The target was the Tyr recombinase domain of XerC, a site-specific DNA recombinase, from Leptospira interrogans serogroup Icterohaemorrhagiae serovar Lai. The site combined helix and loop surfaces, and the binder was an antibody Fv.

Target sequence: EVPKNFRINETEEILEFESENASEVSEIRDRAMIEVLYSSGLRVFELVNAKLNSLSKDLTVLKVLGKGRKERFVYFGKEAVSSLQKYLEYRNVSFPDAEEIFLNQRGKKLTTRGVRYILNERRKKMGWEKTITPHKFRHTFATDLLDAGAEIRAVQELLGHSSLSTTQIYLSVSKEKIKEVYR

Starting design: VH: QVQLLESGGKLVKPGGSLRLSCAASGFTFSKSEMIWIRQAPGKGLEWISYISSIINYTIYADSLMGRFTISRDNAKNSLYLQMNSLRTEDTAVYYCARLSVIKISNGPNTLVPDHWGQGTLVTVSS VL: DIVMTQSPLSLPVTPGEPASISCRSSQSLKKIYRRYYFEWYLQKPGQSPQLLIYLVSRRFSGVPDRFSGSGSGTDFTLKISRVEAEDAGVYYCMQRDLLRQTFGGGTKVEIK

Here is the predicted structure of the unmutated complex.
């Protein structure tokens, strides 16, 4: 009886949570990480390996190297862009030359285990008994898009599931439609 | 052997525009964080802007109100400052500086300006 | 907006005697990575500024141990235990709020 996705009120609670230490670098990083996970459906492996120079200057697009070395683009809405910009200002106080976007306190990329630990610590701070996992964000991303009327093939492309008909998927799904769902 | 040389400072009328250059040598410019700082005659130092080495992320002093633009050309080892809608209050010696990472063994690193140029004088008057 | 106020504005000093320069911020400085990003600079006559102290109290490479820095919150101090003729110039404090920098107005140290 473990749901694969977050309900809409659960998603809102996770995204709106502010700890007593909201100004600390780790809390600002974690909020940006969560906004990115929610807005893009990234696998945890893709998140920890995301490179700063694969991010567009306006912070709205990330090039992702997925499973099987296949590239795709993921898109960020306004809240993810805002949280990324704030995080980068804090991050670059100490580690402006680091390659990966999301860093631990020593300026090294996060590990997949580290991300899961961070999400569990956020769960504890929120007083939740329910788990918060990267997998749930990814499922929530997919179901939210489908509920908003996105085509299944477009959702599969954004998740990095399909290698077929990438050109056809782009013809049937616009960047504006996807951004509109996650505004 | 690290050298930074500013150029382009001159007399400009209020409302005018001017582009400053900073030529870099003796280090890997494309991997360095860079800043502009100015000093009005007889006054203190004022930070103007920052540009990162990765993705050219930029930050400006709020007092500039969007009138200045920092940029870089890594192929030419050059840093630029485009100044628009100049005011008499912009009269100053303009310095470029390199920020270097100081690694701290028991904590996060910091950035310090380890080299400054000689400065170039911009005068804004009618 | 944070304003950094230095005192004194001018400090005439006899060689061999101590000197102390104060820098006060208009509000408590932000800690980032649990640190104050606070620096002291010296601008000698006709020269570009040079870094003396970073992270409140750490001496930059080549800076003599007669220079020391301290402080927290709103109040920061640079001390020179025995002033030498080469120490003449204008001293600036500077704080960083993330990547933004704010300098103090300067303290002119003159050797009598």

Numbering ran sequentially along each chain. Binder residues carry VH or VL, and unprefixed residues are the target's. The starting design covered helical E89 to S94 and the following loop, reaching out to V25, L52 and N53. Every structure and binding effect here was computed, not measured.

## Variant 1

Following P to W at VH position 108, L to M at VH position 111 and Y to F at VL position 37, predicted binding was greatly reduced. VH P108 had rested on F95 and VH L111 on P96, while VL Y37 had packed against V93 and hydrogen-bonded to S94. No reliable pose emerged, and the edits' effects could not be separated.

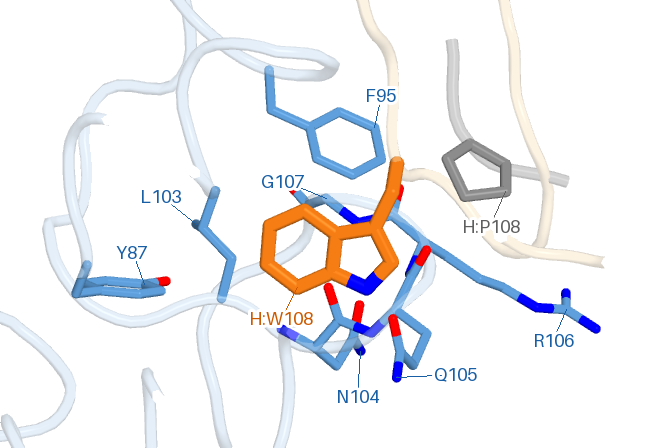
P to W at VH position 108 near F95 and Q105, overlaid on the earlier pose, with the old side chain gray, the new orange and target residues blue. Dashes in these pictures mark polar contacts in a single prediction; a bond that most other predictions lack is treated as absent in the text.

## Variant 2

Y to F at VL position 33 was worth a look, because it severely impaired predicted binding. This CDR-L1 tyrosine had lain against V25, S94 and F95. Removing just its hydroxyl left the placement uncertain, which those packing contacts did not explain.

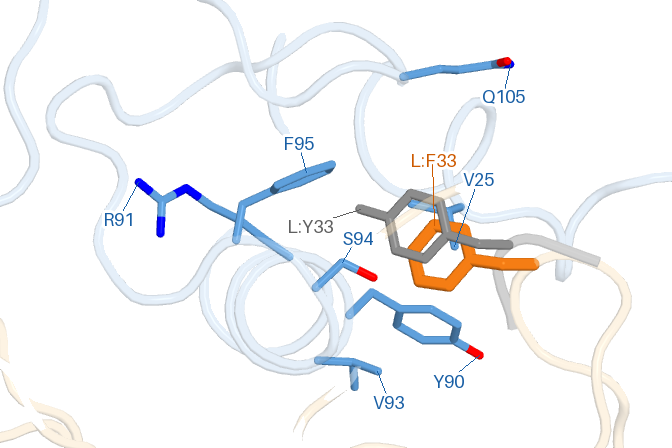
Y to F at VL position 33, with V25, S94 and F95.

## Variant 3

The model suggested that L to F at VH position 111 left affinity far lower than before. The CDR-H3 leucine had met P96, whereas the variant could not be placed with confidence. A rigid ring may have fitted this spot poorly.

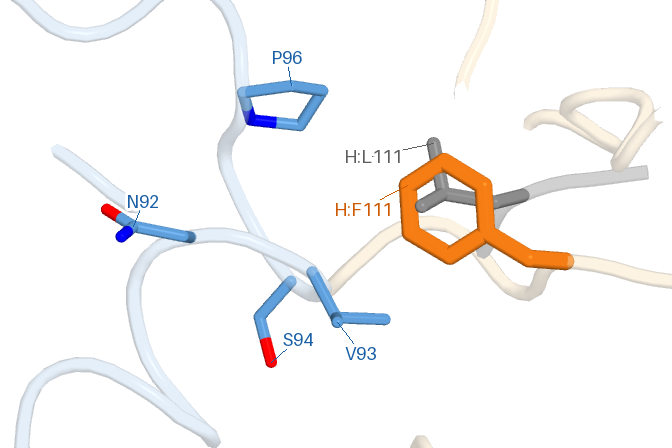
L to F at VH position 111, with V93 and P96.

## Variant 4

When N to S at VH position 109 was introduced, the predicted verdict was strong impairment. The asparagine had packed on F95 and made a backbone hydrogen bond to S94. Serine gave no dependable pose, perhaps because the shorter side chain supported CDR-H3 less well.

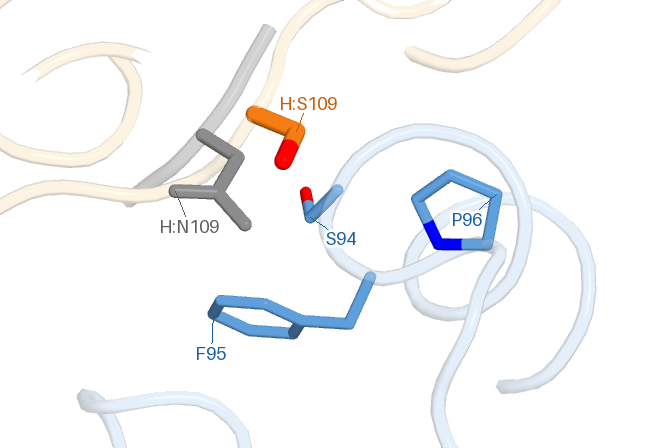
N to S at VH position 109, with S94, F95 and P96.

## Variant 5

The interface with I to L at VH position 54 was predicted to be much worse than that of the best design so far. In CDR-H2, isoleucine had touched L52, N53 and D97. Its isomer yielded no convincing complex, hinting that shape mattered beyond hydrophobicity.

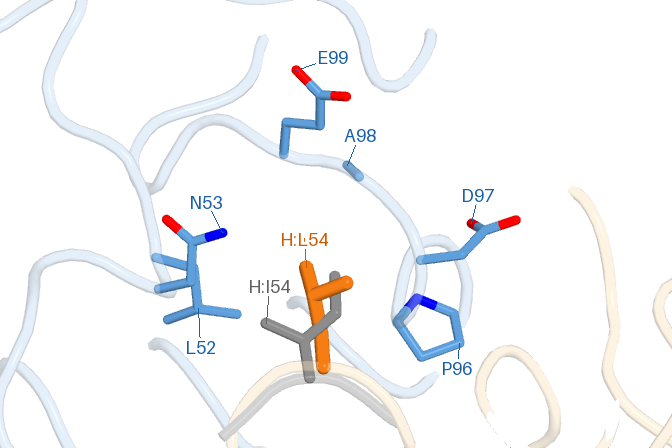
I to L at VH position 54 near L52, N53 and D97, overlaid on the earlier pose.

## Variant 6

With R to D at VL position 100, the binder likely ranked far below the best design so far. The CDR-L3 arginine had only grazed E89, yet the pose became unreliable. Replacing a positive charge with a negative one near that glutamate plausibly turned attraction into repulsion.

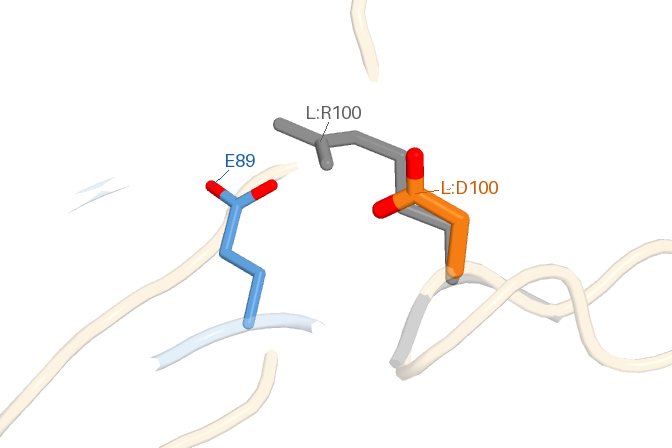
R to D at VL position 100 near E89, overlaid on the earlier pose.

## Variant 7

Following L to M at VH position 111 alone, predicted binding was reduced. Methionine kept the P96 contact, while VH V101 joined it and VL L99 reached V93. These gains did not explain the decline, though leucine's compact branching may have fitted better than either methionine or phenylalanine.

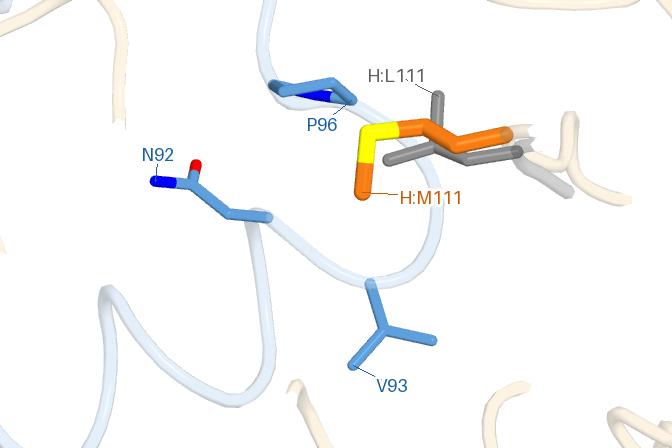
L to M at VH position 111, with N92, V93 and P96.

## Variant 8

Combining I to K at VH position 54, Y to W at VH position 57 and T to I at VH position 110 merited a look, because it improved predicted binding. Tyrosine had packed against and hydrogen-bonded to E89. Tryptophan spread across L59, Q85, L88 and E89, hydrogen-bonding to Q85 instead. Lysine kept the L52, N53 and D97 contacts, bringing positive charge near an acid, and VH position 110 still only brushed V93.

Elsewhere, VH Y50 gained a hydrogen bond to N92, VH V101 met P96 and VL L99 met E89. VH N109 and VL Y33 left F95, and VL I32 left V93. The broader ring plausibly helped, but no edit was isolated. All three were carried forward.

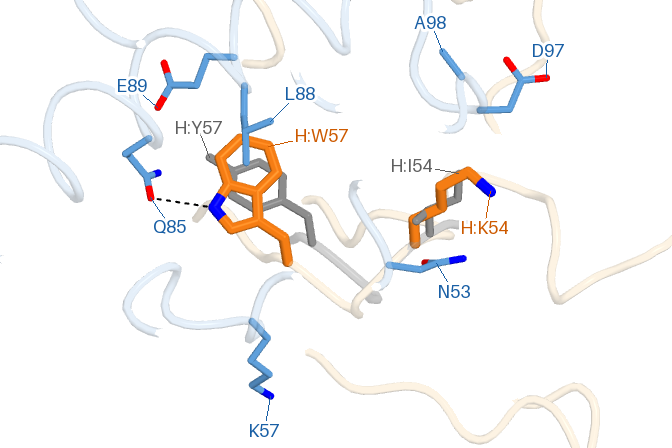
Y to W at VH position 57 and I to K at VH position 54, with N53, Q85, L88, E89 and D97.

## Variant 9

For L to S at VH position 111, Y to K at VL position 37 and L to I at VL position 99, the model suggested much lower affinity than for variant 8. The original residues had together covered E89, N92, V93, S94 and P96. No trustworthy pose remained, possibly because so much central packing changed at once.

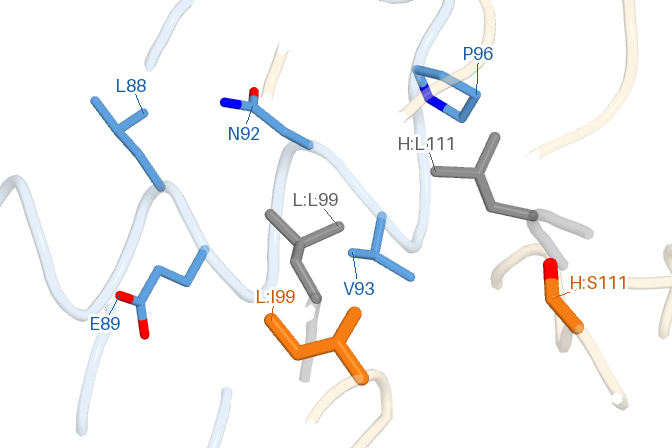
L to I at VL position 99 and L to S at VH position 111, with E89, N92, V93 and P96.

## Variant 10

When N to K at VH position 56, W to L at VH position 57 and Y to L at VL position 33 were introduced, the predicted verdict was severe impairment. VH position 56 stayed at the fringe of K57. VH L57 kept L88 and E89 but lost L59 and Q85, and VL L33 kept only V25.

The pose shifted: VH P108 reached Y90 and VH N109 hydrogen-bonded to the V93 backbone, while VH E33 left P96 and VH K54 left L52 and N53. Lost aromatic surface was one possible cause.

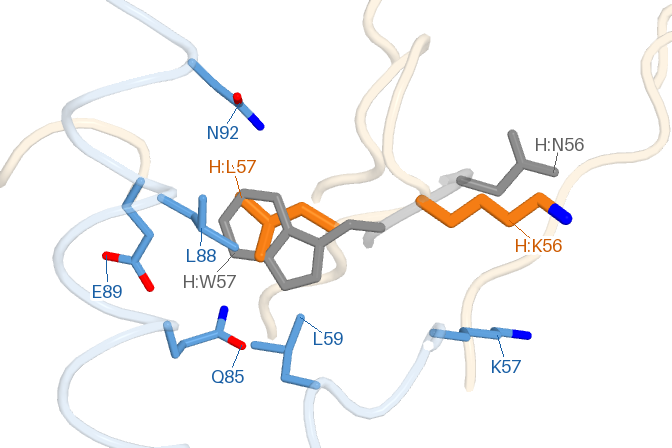
W to L at VH position 57 and N to K at VH position 56, with K57, L59, Q85, L88 and E89.

## Variant 11

The interface with I to L at VH position 55, Y to F at VL position 33 and R to Y at VL position 100 was predicted to be far worse than variant 8's. The old residues had lain by L52 and N53, V25 and S94, and E89, respectively. The variant had no credible placement, echoing the earlier single edits at both VL positions and leaving the VH edit's effect unknown.

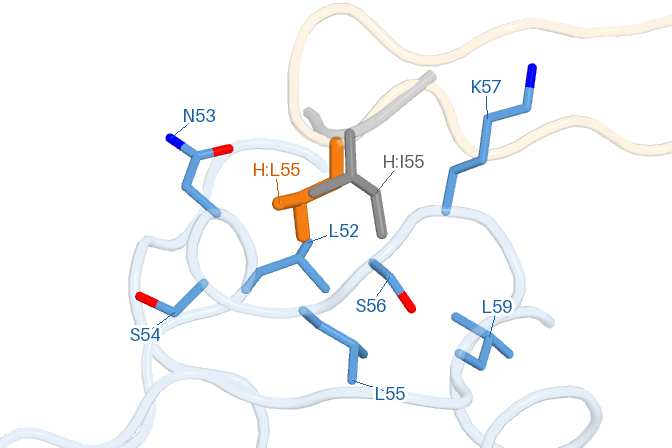
I to L at VH position 55 near L52 and N53, overlaid on the earlier pose.

## Variant 12

With Y to S at VL position 37, the binder likely ranked below the best design so far. Serine kept a hydroxyl but apparently lacked the reach, losing both the V93 packing and the S94 hydrogen bond. VH N109 gained a hydrogen bond to the S94 backbone, but VH L111 left P96.

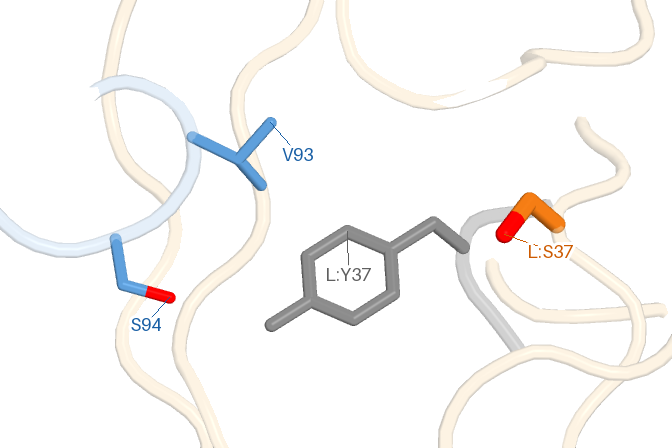
Y to S at VL position 37, with V93 and S94.

## Variant 13

Following L to S at VL position 98, predicted binding was enhanced. Leucine had touched E89, Y90 and V93, and serine gave up V93. Backbone-to-backbone hydrogen bonds appeared from VH L111 to V93 and from VL L99 to E89, and VL Y33 reached Q105. The smaller side chain may have let the loops settle closer to the helix. This edit was carried forward.

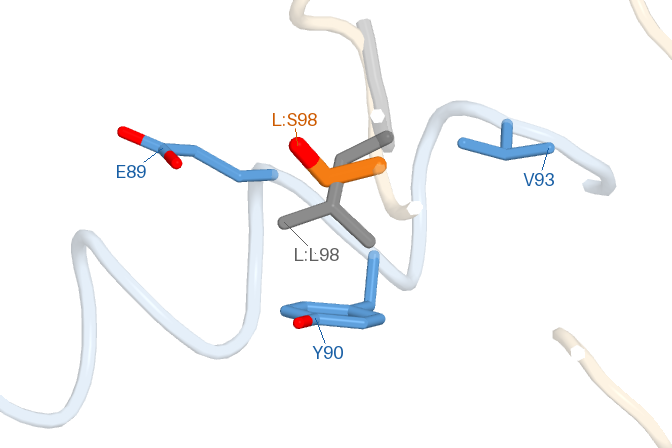
L to S at VL position 98, with E89, Y90 and V93.

## Variant 14

The combination of S to R at VH position 52, K to T at VH position 54 and Y to F at VL position 37 deserved a look, because it sharply impaired predicted binding relative to variant 13. Where serine had skimmed N92, arginine packed on L52 and hydrogen-bonded to N53. Threonine lost lysine's L52 and D97 contacts, and phenylalanine packed on V93 and S94 without the hydrogen bond.

VH N56, VH N109 and VL K30 gained contacts with K57, D97 and V25, respectively, but VH Y50 lost its N92 bond and VH E33 moved off P96 and D97. The losses apparently outweighed the gains, with no single edit identifiably responsible.

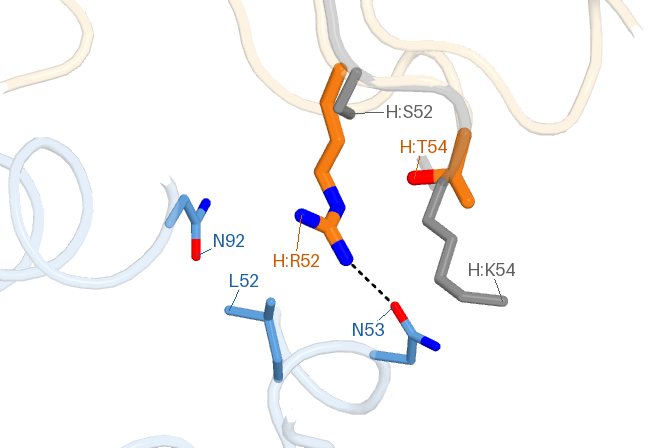
K to T at VH position 54 and S to R at VH position 52, with L52, N53 and N92, the old binder overlaid on the new pose.

## What the predictions favored

Variant 13 was the best overall, with a confidently modelled interface and far better predicted binding than the start. It carried VH K54, VH W57, VH I110 and VL S98.

Final design: VH: QVQLLESGGKLVKPGGSLRLSCAASGFTFSKSEMIWIRQAPGKGLEWISYISSKINWTIYADSLMGRFTISRDNAKNSLYLQMNSLRTEDTAVYYCARLSVIKISNGPNILVPDHWGQGTLVTVSS VL: DIVMTQSPLSLPVTPGEPASISCRSSQSLKKIYRRYYFEWYLQKPGQSPQLLIYLVSRRFSGVPDRFSGSGSGTDFTLKISRVEAEDAGVYYCMQRDSLRQTFGGGTKVEIK

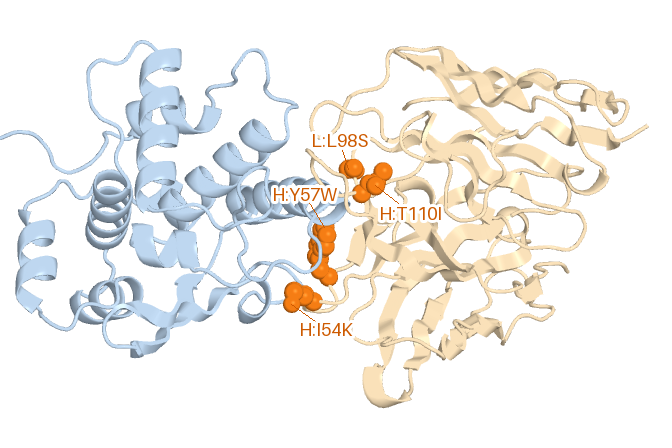
The final complex, target pale blue and binder pale orange, with side chains that differ from the start as orange spheres.

The predictions favored a close fit along the helix from Q85 to S94. A small residue at VL position 98 accompanied backbone bonding by VL L99 and VH L111, while VL R100 formed a salt bridge with E89 and VH Y50 hydrogen-bonded to N92. They also favored tyrosines at VL positions 33 and 37, against V25 and the V93–S94 pair respectively, with leucine at VH position 111, asparagine at VH position 109 and isoleucine at VL position 32 present in the final design. A broad aromatic at VH position 57 over L59 and L88, and lysine at VH position 54 by D97, were supported only as part of a combined change.

The predictions argued against an acid near E89, trimming either VL tyrosine, replacing VH L111 or shortening VH N109, and against assuming that a conservative swap would be harmless.